The target was an HTH araC/xylS-type domain-containing protein from unclassified Acidobacteriota.

Target sequence: MKITDFIDNHPGKVDCNLDNICKQLGLALSGRQARRVFRRAMRIGFKEYLKKSRLAFAAEQLKKTTTVPIKAIAADAGYERTAEFGRSFKSLFLLSPTEFRAVWRQNKRAA

Starting antibody Fv, numbered sequentially along each chain: VH: QVQLVQSGPEVKKPGASVKVSCKASGYNFLFYPISWVRQAPGQGLEWLGWILPYKGNTNYAQKFQGRVTMTTDTSTSTASMELRSLRSDDTAVYYCARDRPLSLPLPGLSPAGTFDPWGQGTLVTVSS VL: DIQMTQSPVSLSASVGDRVTITCRASQSINIVLNWYQQKPGRAPKLLIYYSSRLQTGGPSRFSGRGSETEFSLTISSLQPEDFATYYCQQGFSDPWTFGQGTKLEIK

A model of the two together, with the target as the first chain:
């Protein structure tokens, strides 16, 4: 499904409107048709997939940076409320965002 | 409830192949890796590799590279592991297990290796 | 590969005893250490994850601690159903590896 490739490249900045995504990809589908096709292929609704993709994007960013505030990473992943981000993140990754970063951050050695 | 149910026991001769299946239920099969782990009689646990059903990407332990193939059938929520060129020391109980933290195929994001739940195990006996 | 070494390999204890099993990693794994319980003829069962977090539904008499390279699992008051082999496993760096196991026998 090419919609998932589009989302995976821009998870925090993707408009939730499937009509717009279909137009950008040149697909001749209404938003309703696209949601139905998506649910059959992925066995999950488009909104729920988008939430998971945003959380996975945030996890990747947490591993790459040590100084960017959690609030900023949540916002960049498309979350308006940091508390909602934190609960959803912990539910999927078993650690809070702060804990996840502390455990999995990339270490850099100074030359 | 999250369950992994495996295929029944197998008896094989050296040089043959075996395919063990693992049917998942109770969660979205696409987004959590399935790992395979074996246990020889009276011995400890040895990880063979994982597969992520979402795009079918795999990571095999170096010891099993070239002898193992892991696949999934998303329509039946079934993972399979095939081990080829069997030897007597491949006799073991083979387990599938779900890697519990979410995993999607994004750059730099990898499975965390926390196994819950496990399948019931499949005994594979390799004897002449 | 990260080697996981458990101690002791086996131990016998009485119901009601406090027992501690240790696990050492050959290099730092931060807190990414899981403990599994395996009863004879059964699959392993997740008991502790991220060093100290009790899996949902697990008995509160089980606790874990440690970070970096030194970890332990403690059973505060041993029960007859705790007869099992216990394995630590690191999930920090693939290949994911297990300790050799600790067989706990009830006197």
């Amino acid at each position: 499904m090419k919609i998932t490739d589009f989302i995976d490249n821009h998870p925090g900045k993707v408009d939730c409107n499937l009509d717009n995504i279909c137009k950008q990809l040149g697909l001749a589908l209404s938003g309703r048709q696209a949601r139905r096709v998506f649910r059959r292929a992925m066995r999950i609704g488009f909104k729920e997939y988008l939430k998971k993709s945003r959380l996975a994007f945030a996890a990747e960013q947490l591993k790459k940076t040590t100084t960017v505030p959690i609030k900023a990473i949540a916002a960049d992943a498309g979350y308006e409320r940091t508390a909602e981000f934190g609960r959803s993140f912990k539910s999927l990754f078993l650690l809070s965002p702060t804990e996840f970063r502390a455990v999995w951050r990339q270490n850099k050695r100074a030359a | 409830q999250v369950q992994l149910v495996q295929s029944g026991p197998e008896v094989k001769k050296p040089g043959a192949s075996v395919k063990v299946s693992c049917k998942a239920s109770g969660y979205n099969f696409l987004f959590y890796p399935i790992s395979w782990v074996r246990q020889a009689p009276g011995q400890g646990l040895e990880w063979l590799g994982w597969i992520l059903p979402y795009k079918g990407n795999t990571n095999y332990a170096q010891k099993f590279q070239g002898r193992v193939t892991m696949t999934t059938d998303t329509s039946t929520s079934t993972a399979s592991m095939e081990l080829r060129s069997l030897r007597s020391d491949d006799t073991a109980v083979y387990y599938c297990a779900r890697d519990r933290p979410l995993s999607l195929p994004l750059p730099g994001l990898s499975p965390a290796g926390t196994f819950d739940p496990w399948g019931q195990g499949t005994l594979v006996t390799v004897s002449s | 590969d990260i080697q996981m070494t458990q101690s002791p390999v086996s131990l016998s204890a009485s119901v009601g005893d406090r027992v501690t099993i240790t696990c050492r990693a050959s290099q730092s794994i931060n807190i990414v250490l899981n403990w599994y319980q395996q009863k004879p003829g059964r699959a392993p069962k997740l008991l502790i994850y991220y060093s100290s977090r009790l899996q949902t539904g697990g008995p509160s008499r089980f606790s874990g601690r440690g970070s970096e390279t030194e970890f332990s699992l403690t059973i505060s008051s041993l029960q007859p159903e705790d007869f099992a082999t216990y394995y630590c496993q690191q999930g920090f760096s693939d290949p994911w590896t297990f300790g050799q196991g600790t067989k706990l026998e009830i006197k």

Every structure and every change in binding described here came from prediction, not measurement.

## Design 1

Heavy-chain F31Y+P101N was combined with light-chain Y50R. Phe31 had rested against target Met42, Ile44 and Tyr49, and Pro101 against target Leu94. Tyr50 had covered target Leu94 and Leu95 and hydrogen-bonded to Trp104. The replacements were predicted to weaken binding greatly. No reliable bound arrangement emerged, perhaps because more polar side chains now faced greasy surfaces.

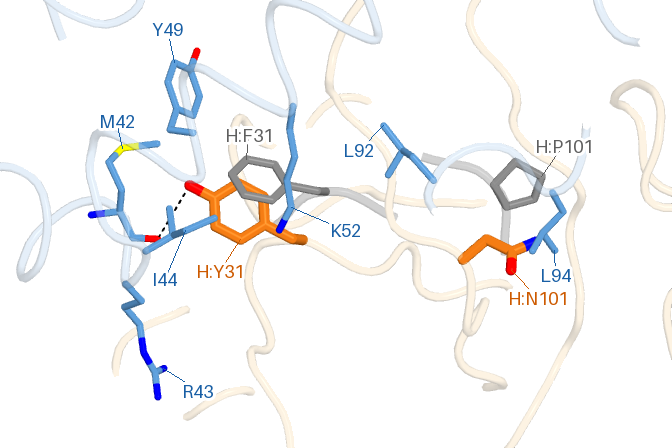
Heavy-chain F31Y+P101N near target Met42, Tyr49 and Leu94, with old side chains gray, new ones orange and target residues blue. Each close-up shows one of several predicted models, with close polar atoms joined by dashes; only those that persist from model to model count as bonds in the text.

## Design 2

Light-chain N30G+Y49R+G91A changed residues that lay against target Val103, lay against Leu94 and grazed Trp104, respectively. What it produced was much weaker predicted binding. The antibody's placement became uncertain. A charge beside target Leu94 may have been costly, but no replacement was tested separately.

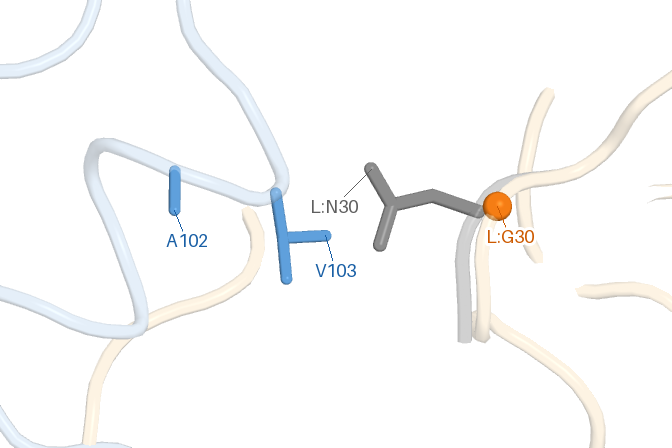
Light-chain N30G, overlaid on the earlier pose, beside target Ala102 and Val103.

## Design 3

Heavy-chain Y32D+P101V came with light-chain I31Y. Tyr32 had brushed target Leu92, while Pro101 and Ile31 had sat on target Leu94 and Val103, respectively. The combination was likely a major setback. With no dependable pose, contacts could not explain it, and the starting antibody remained the best design so far.

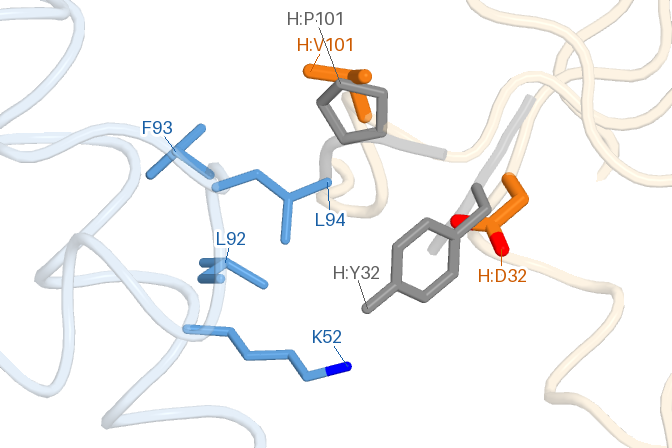
Heavy-chain Y32D+P101V near target Leu92, Phe93 and Leu94.

## Design 4

Heavy-chain R100L+P111G altered the CDR-H3 loop, where Arg100 had leaned on target Leu94 and Pro111 had made no lasting contact. The pair strengthened predicted binding and was carried forward. Leu100 only grazed target Leu94, Gly111 stayed clear, and heavy-chain Gly108 lost its backbone hydrogen bond to target Lys63. These contacts did not explain the gain. Shedding a charge near a hydrophobic patch, or freeing the loop of a rigid proline, may have helped.

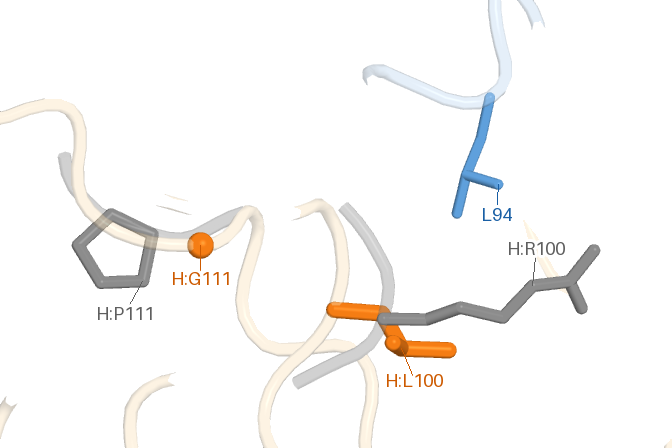
Heavy-chain R100L+P111G with target Leu94.

## Design 5

Heavy-chain T114I replaced a CDR-H3 threonine that had no regular contact with the target. The result was tighter computed binding, and the replacement was kept. Ile114 just reached target Leu94. Isoleucine branches like threonine but lacks its hydroxyl, so it may have suited these nonpolar surroundings better.

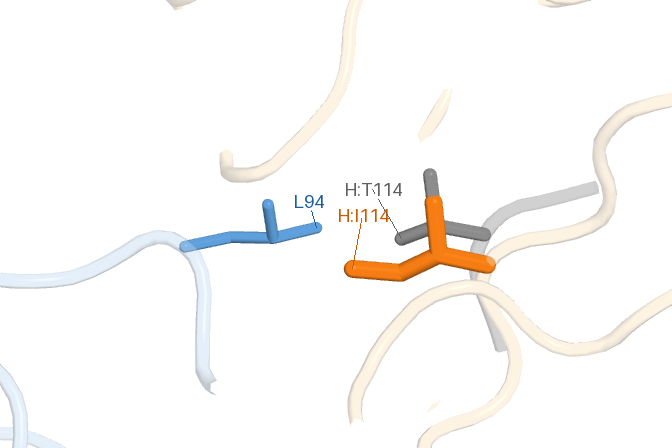
Heavy-chain T114I with target Leu94.

## Design 6

Next came heavy-chain Y54R+D99A+S110I. Tyr54, in CDR-H2, had hydrogen-bonded to target Asp8 and Tyr49 and touched Met42, whereas Asp99 and Ser110 had no stable target partners. The set was likely an improvement and became the best design so far. Arg54 still touched target Met42, hydrogen-bonded to Thr4 and formed a salt bridge with Asp8. Ile110 settled against target Ala56, Phe93 and Phe100. Both charge pairing and new hydrophobic burial plausibly contributed.

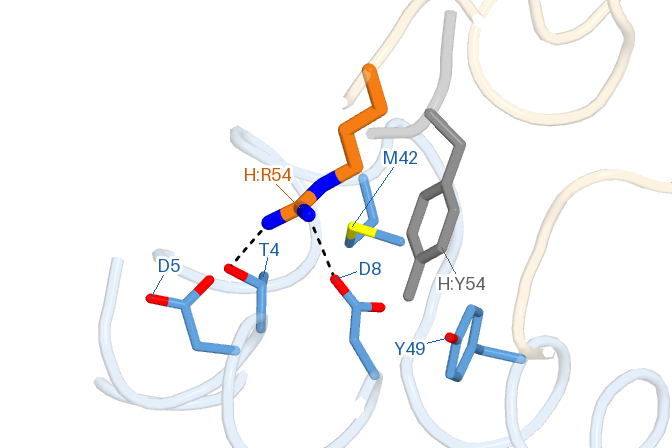
Heavy-chain Y54R among target Thr4, Asp8, Met42 and Tyr49.

## Design 7

Heavy-chain N28Q+I114V was joined by light-chain V32I. Asn28, in CDR-H1, had hydrogen-bonded to the target backbone at Met42 and Arg43. Ile114 had skimmed target Leu94, and Val32 had rested on target Trp104. Together the replacements sharply weakened modelled binding. The pose moved: Gln28 met target Ile44, Glu48 and Lys52, Val114 lost contact, and Ile32 switched to target Val103. Heavy-chain Thr74 and Ser77 lost their hydrogen bonds to target Arg43, suggesting that even conservative replacements could disturb a close fit.

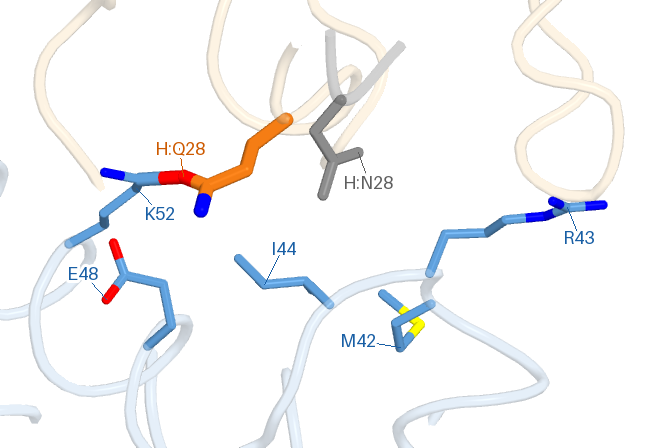
Heavy-chain N28Q with target Met42, Arg43, Ile44, Glu48 and Lys52.

## Design 8

Heavy-chain L106F+I110T changed a leucine that had brushed target Pro11, Ala56 and Glu60, and the isoleucine seated on target Ala56, Phe93 and Phe100. What it produced was essentially unaltered predicted binding, and it was not kept. Phe106 grazed target Asp8, and Thr110 held on to target Phe93. Threonine's branched shape may have preserved enough packing, unless Phe106 compensated.

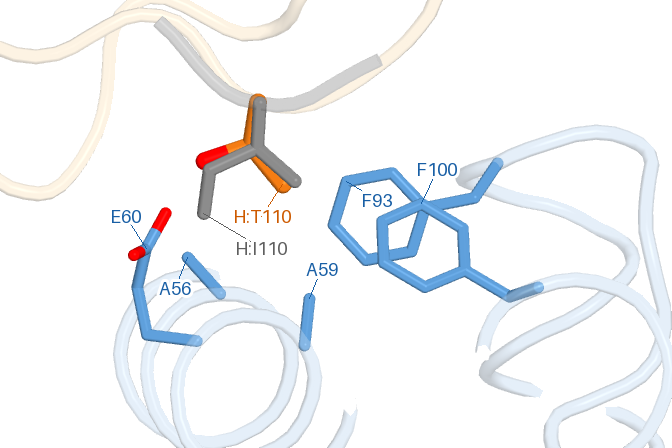
Heavy-chain I110T near target Ala56, Phe93 and Phe100.

## Design 9

Heavy-chain I110R replaced that same packed isoleucine, while light-chain V32I changed the valine on target Trp104. This was likely a large setback. Arg110 found no stable partner, Ile32 touched target Val103 and Trp104, and light-chain Tyr50 traded its hydrogen bond with target Trp104 for one to the Phe93 backbone. A long, charged side chain probably suited the hydrophobic patch poorly, although V32I may have shared the blame.

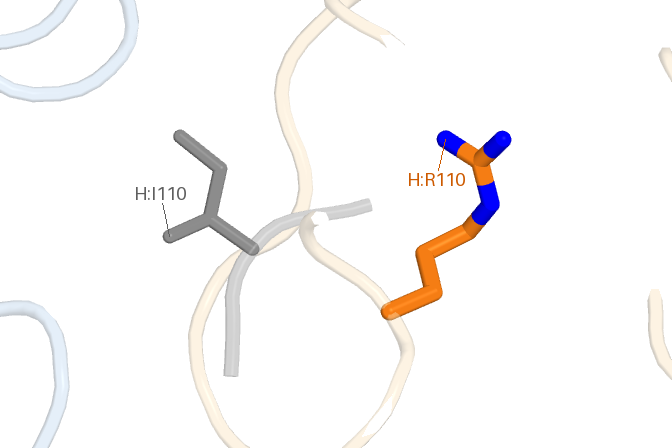
Heavy-chain I110R, with the old binder overlaid on the new pose and no target residue near enough to draw.

## Design 10

In heavy-chain L30W+L104Y, Leu30 had touched target Met42, and Leu104 had lacked a persistent contact. The pair was predicted to weaken binding. Trp30 added target Tyr49 and Tyr104 reached target Ala56, but the antibody shifted. Heavy-chain Asn28 lost its hydrogen bond to target Met42, and heavy-chain Ser75 replaced Thr74 in bonding to target Arg43. The larger rings may have won contacts at the expense of overall fit.

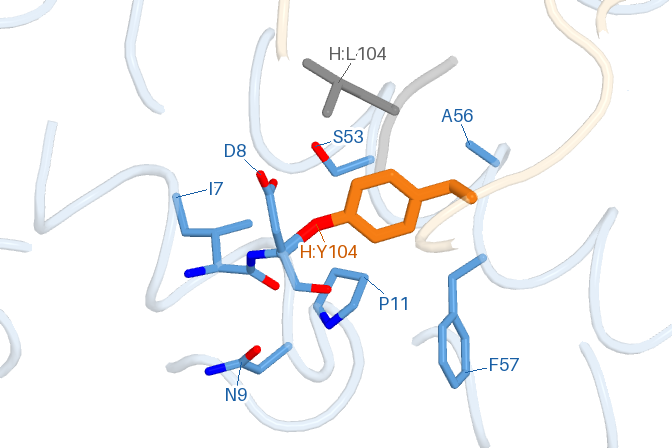
Heavy-chain L104Y near target Ser53, Ala56 and Phe57, with the old binder overlaid on the new pose.

## Design 11

Heavy-chain L100M+P105K+A112W reworked CDR-H3. Leu100 had by now settled on target Leu94, Pro105 on target Ser53 and Ala56, and Ala112 on target Trp104. The outcome was far weaker computed binding. Met100 and Trp112 made no lasting contact, Lys105 hydrogen-bonded to the backbone of target Asp8, and heavy-chain Ile110 left target Ala56. The loop probably no longer matched the surface.

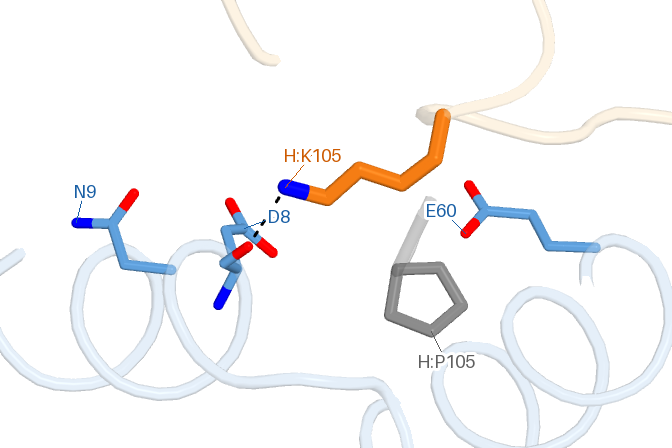
Heavy-chain P105K near target Asp8, Asn9 and Glu60, with the old binder overlaid on the new pose.

## Design 12

Light-chain Y50A removed the CDR-L2 ring that had lain on target Leu95 and hydrogen-bonded to Trp104. It was likely a setback. Ala50 scarcely reached target Leu95, the pose changed, and heavy-chain Ile110 left target Ala56 and Phe93, gaining Trp104. The tyrosine apparently helped position the wider interface.

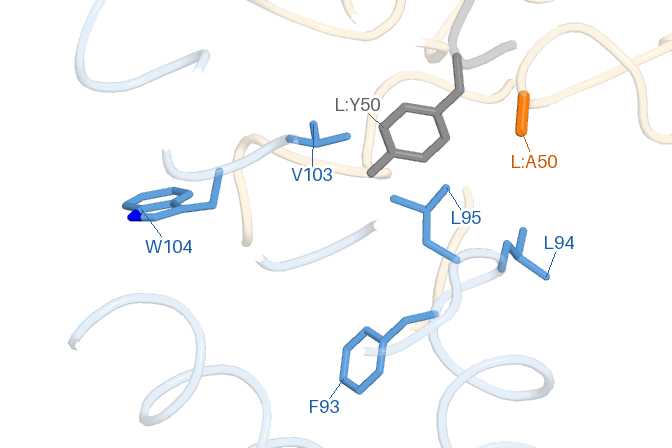
Light-chain Y50A with target Leu94, Leu95 and Trp104.

## Design 13

Heavy-chain I110G removed the side chain resting on target Ala56, Phe93 and Phe100. It weakened predicted binding. Gly110 made a backbone hydrogen bond to target Lys63, and the antibody moved, losing contacts around target Met42. This lone replacement suggested that packing at position 110 mattered in itself.

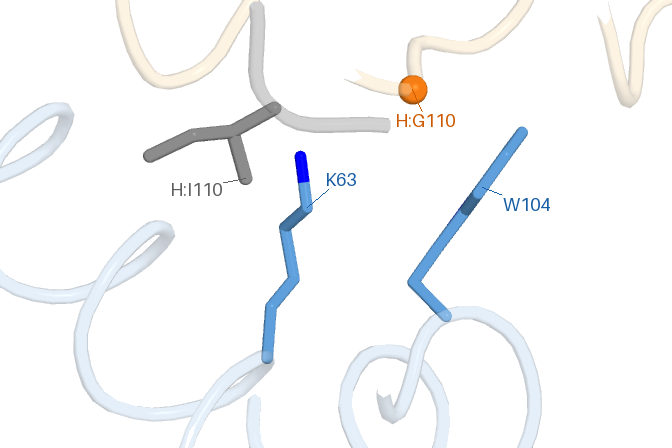
Heavy-chain I110G with target Lys63 and Trp104, the old binder overlaid on the new pose.

## Design 14

Heavy-chain N28L+L104E accompanied light-chain Y50W. Asn28 had bonded to the target backbone at Met42 and Arg43, Leu104 had no firm contact, and Tyr50 had engaged target Leu95 and Trp104. What followed was much weaker modelled binding. No trustworthy pose was available to explain it, though leucine's side chain could not have made asparagine's hydrogen bonds.

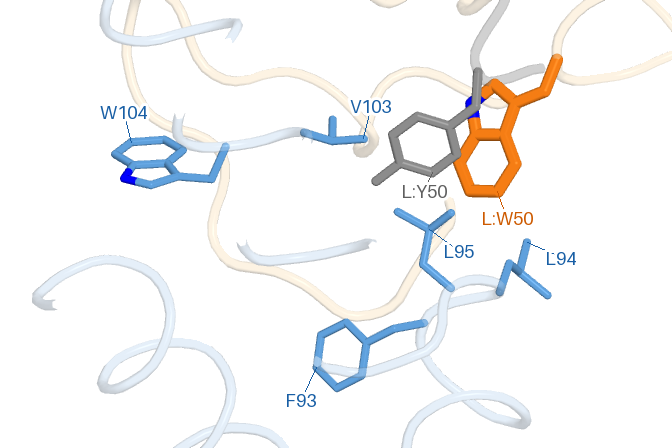
Light-chain Y50W with target Leu94, Leu95 and Trp104.

## Design 15

Light-chain N30K changed a CDR-L1 residue that had touched target Val103 and hydrogen-bonded to the Ala102 backbone. It was likely a wash and was not adopted. Lys30 only brushed those residues, and heavy-chain Lys55 lost its salt bridge to target Asp5, so these contacts seemed dispensable.

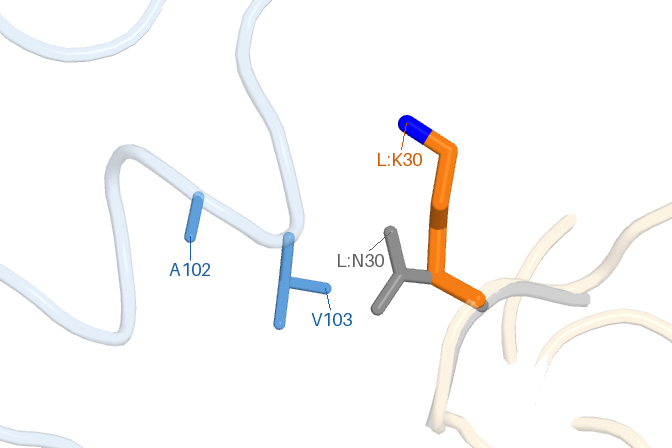
Light-chain N30K beside target Ala102 and Val103.

## Design 16

Light-chain R53N replaced a CDR-L2 arginine that had paired with target Glu99 while lying near the like-charged Lys90. It left predicted binding about unchanged and was not kept. Asn53 made no lasting contact, and heavy-chain Lys55 again parted from target Asp5. The lost attraction and the relieved repulsion may have cancelled.

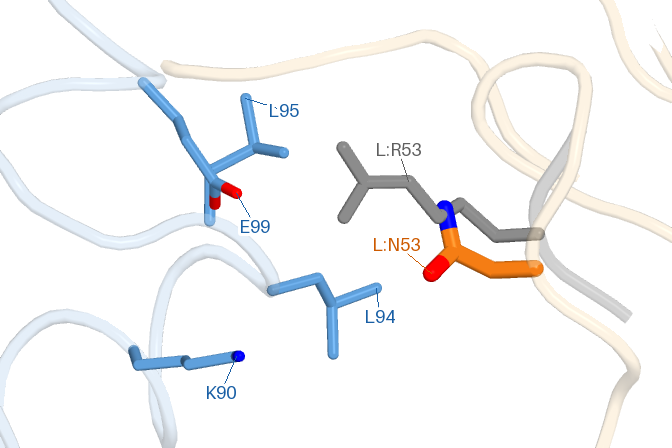
Light-chain R53N with target Lys90 and Glu99.

## The overall best design

Design 6, carrying heavy-chain Y54R+D99A+R100L+S110I+P111G+T114I and the original light chain, was the best. It was predicted to bind far better than the starting antibody, with a confidently modelled interface.

Final sequence: VH: QVQLVQSGPEVKKPGASVKVSCKASGYNFLFYPISWVRQAPGQGLEWLGWILPRKGNTNYAQKFQGRVTMTTDTSTSTASMELRSLRSDDTAVYYCARALPLSLPLPGLIGAGIFDPWGQGTLVTVSS VL: DIQMTQSPVSLSASVGDRVTITCRASQSINIVLNWYQQKPGRAPKLLIYYSSRLQTGGPSRFSGRGSETEFSLTISSLQPEDFATYYCQQGFSDPWTFGQGTKLEIK

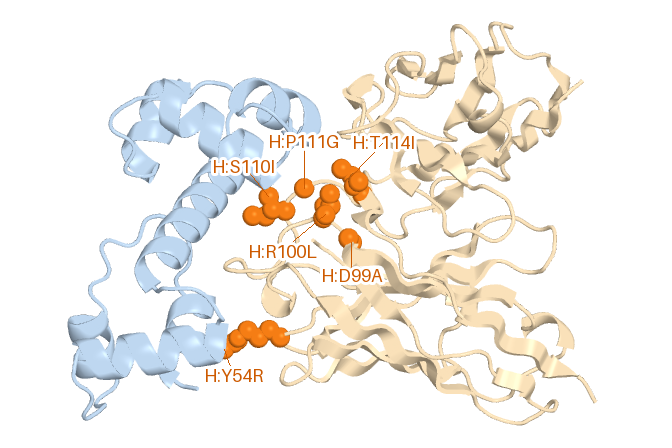
The whole final complex, with the target pale blue, the binder pale orange and side chains that differ from the start as orange spheres.

## What this target wanted

The predictions favored a nonpolar CDR-H3 face: heavy-chain Ile110 on target Ala56, Phe93 and Phe100, Leu100 and Ile114 by target Leu94, and compact Pro105 and Ala112. Threonine at 110 was tolerated alongside L106F. On the light chain, they favored Tyr50, whose ring and hydroxyl could engage target Leu95 and Trp104, with Val32 close by.

Elsewhere, the favored design set positive heavy-chain Arg54 and Lys55 against the target's acidic patch around Asp8. Heavy-chain Phe31 covered target Met42, Ile44 and Tyr49, and the short amide of heavy-chain Asn28 bonded to the target backbone. Light-chain positions 30 and 53 each tolerated a different polar residue.

The predictions disfavored stripping the side chain from heavy-chain Ile110 or light-chain Tyr50. Less certainly, because those replacements came in groups, they also disfavored placing charges against the hydrophobic patches and enlarging residues that already fitted.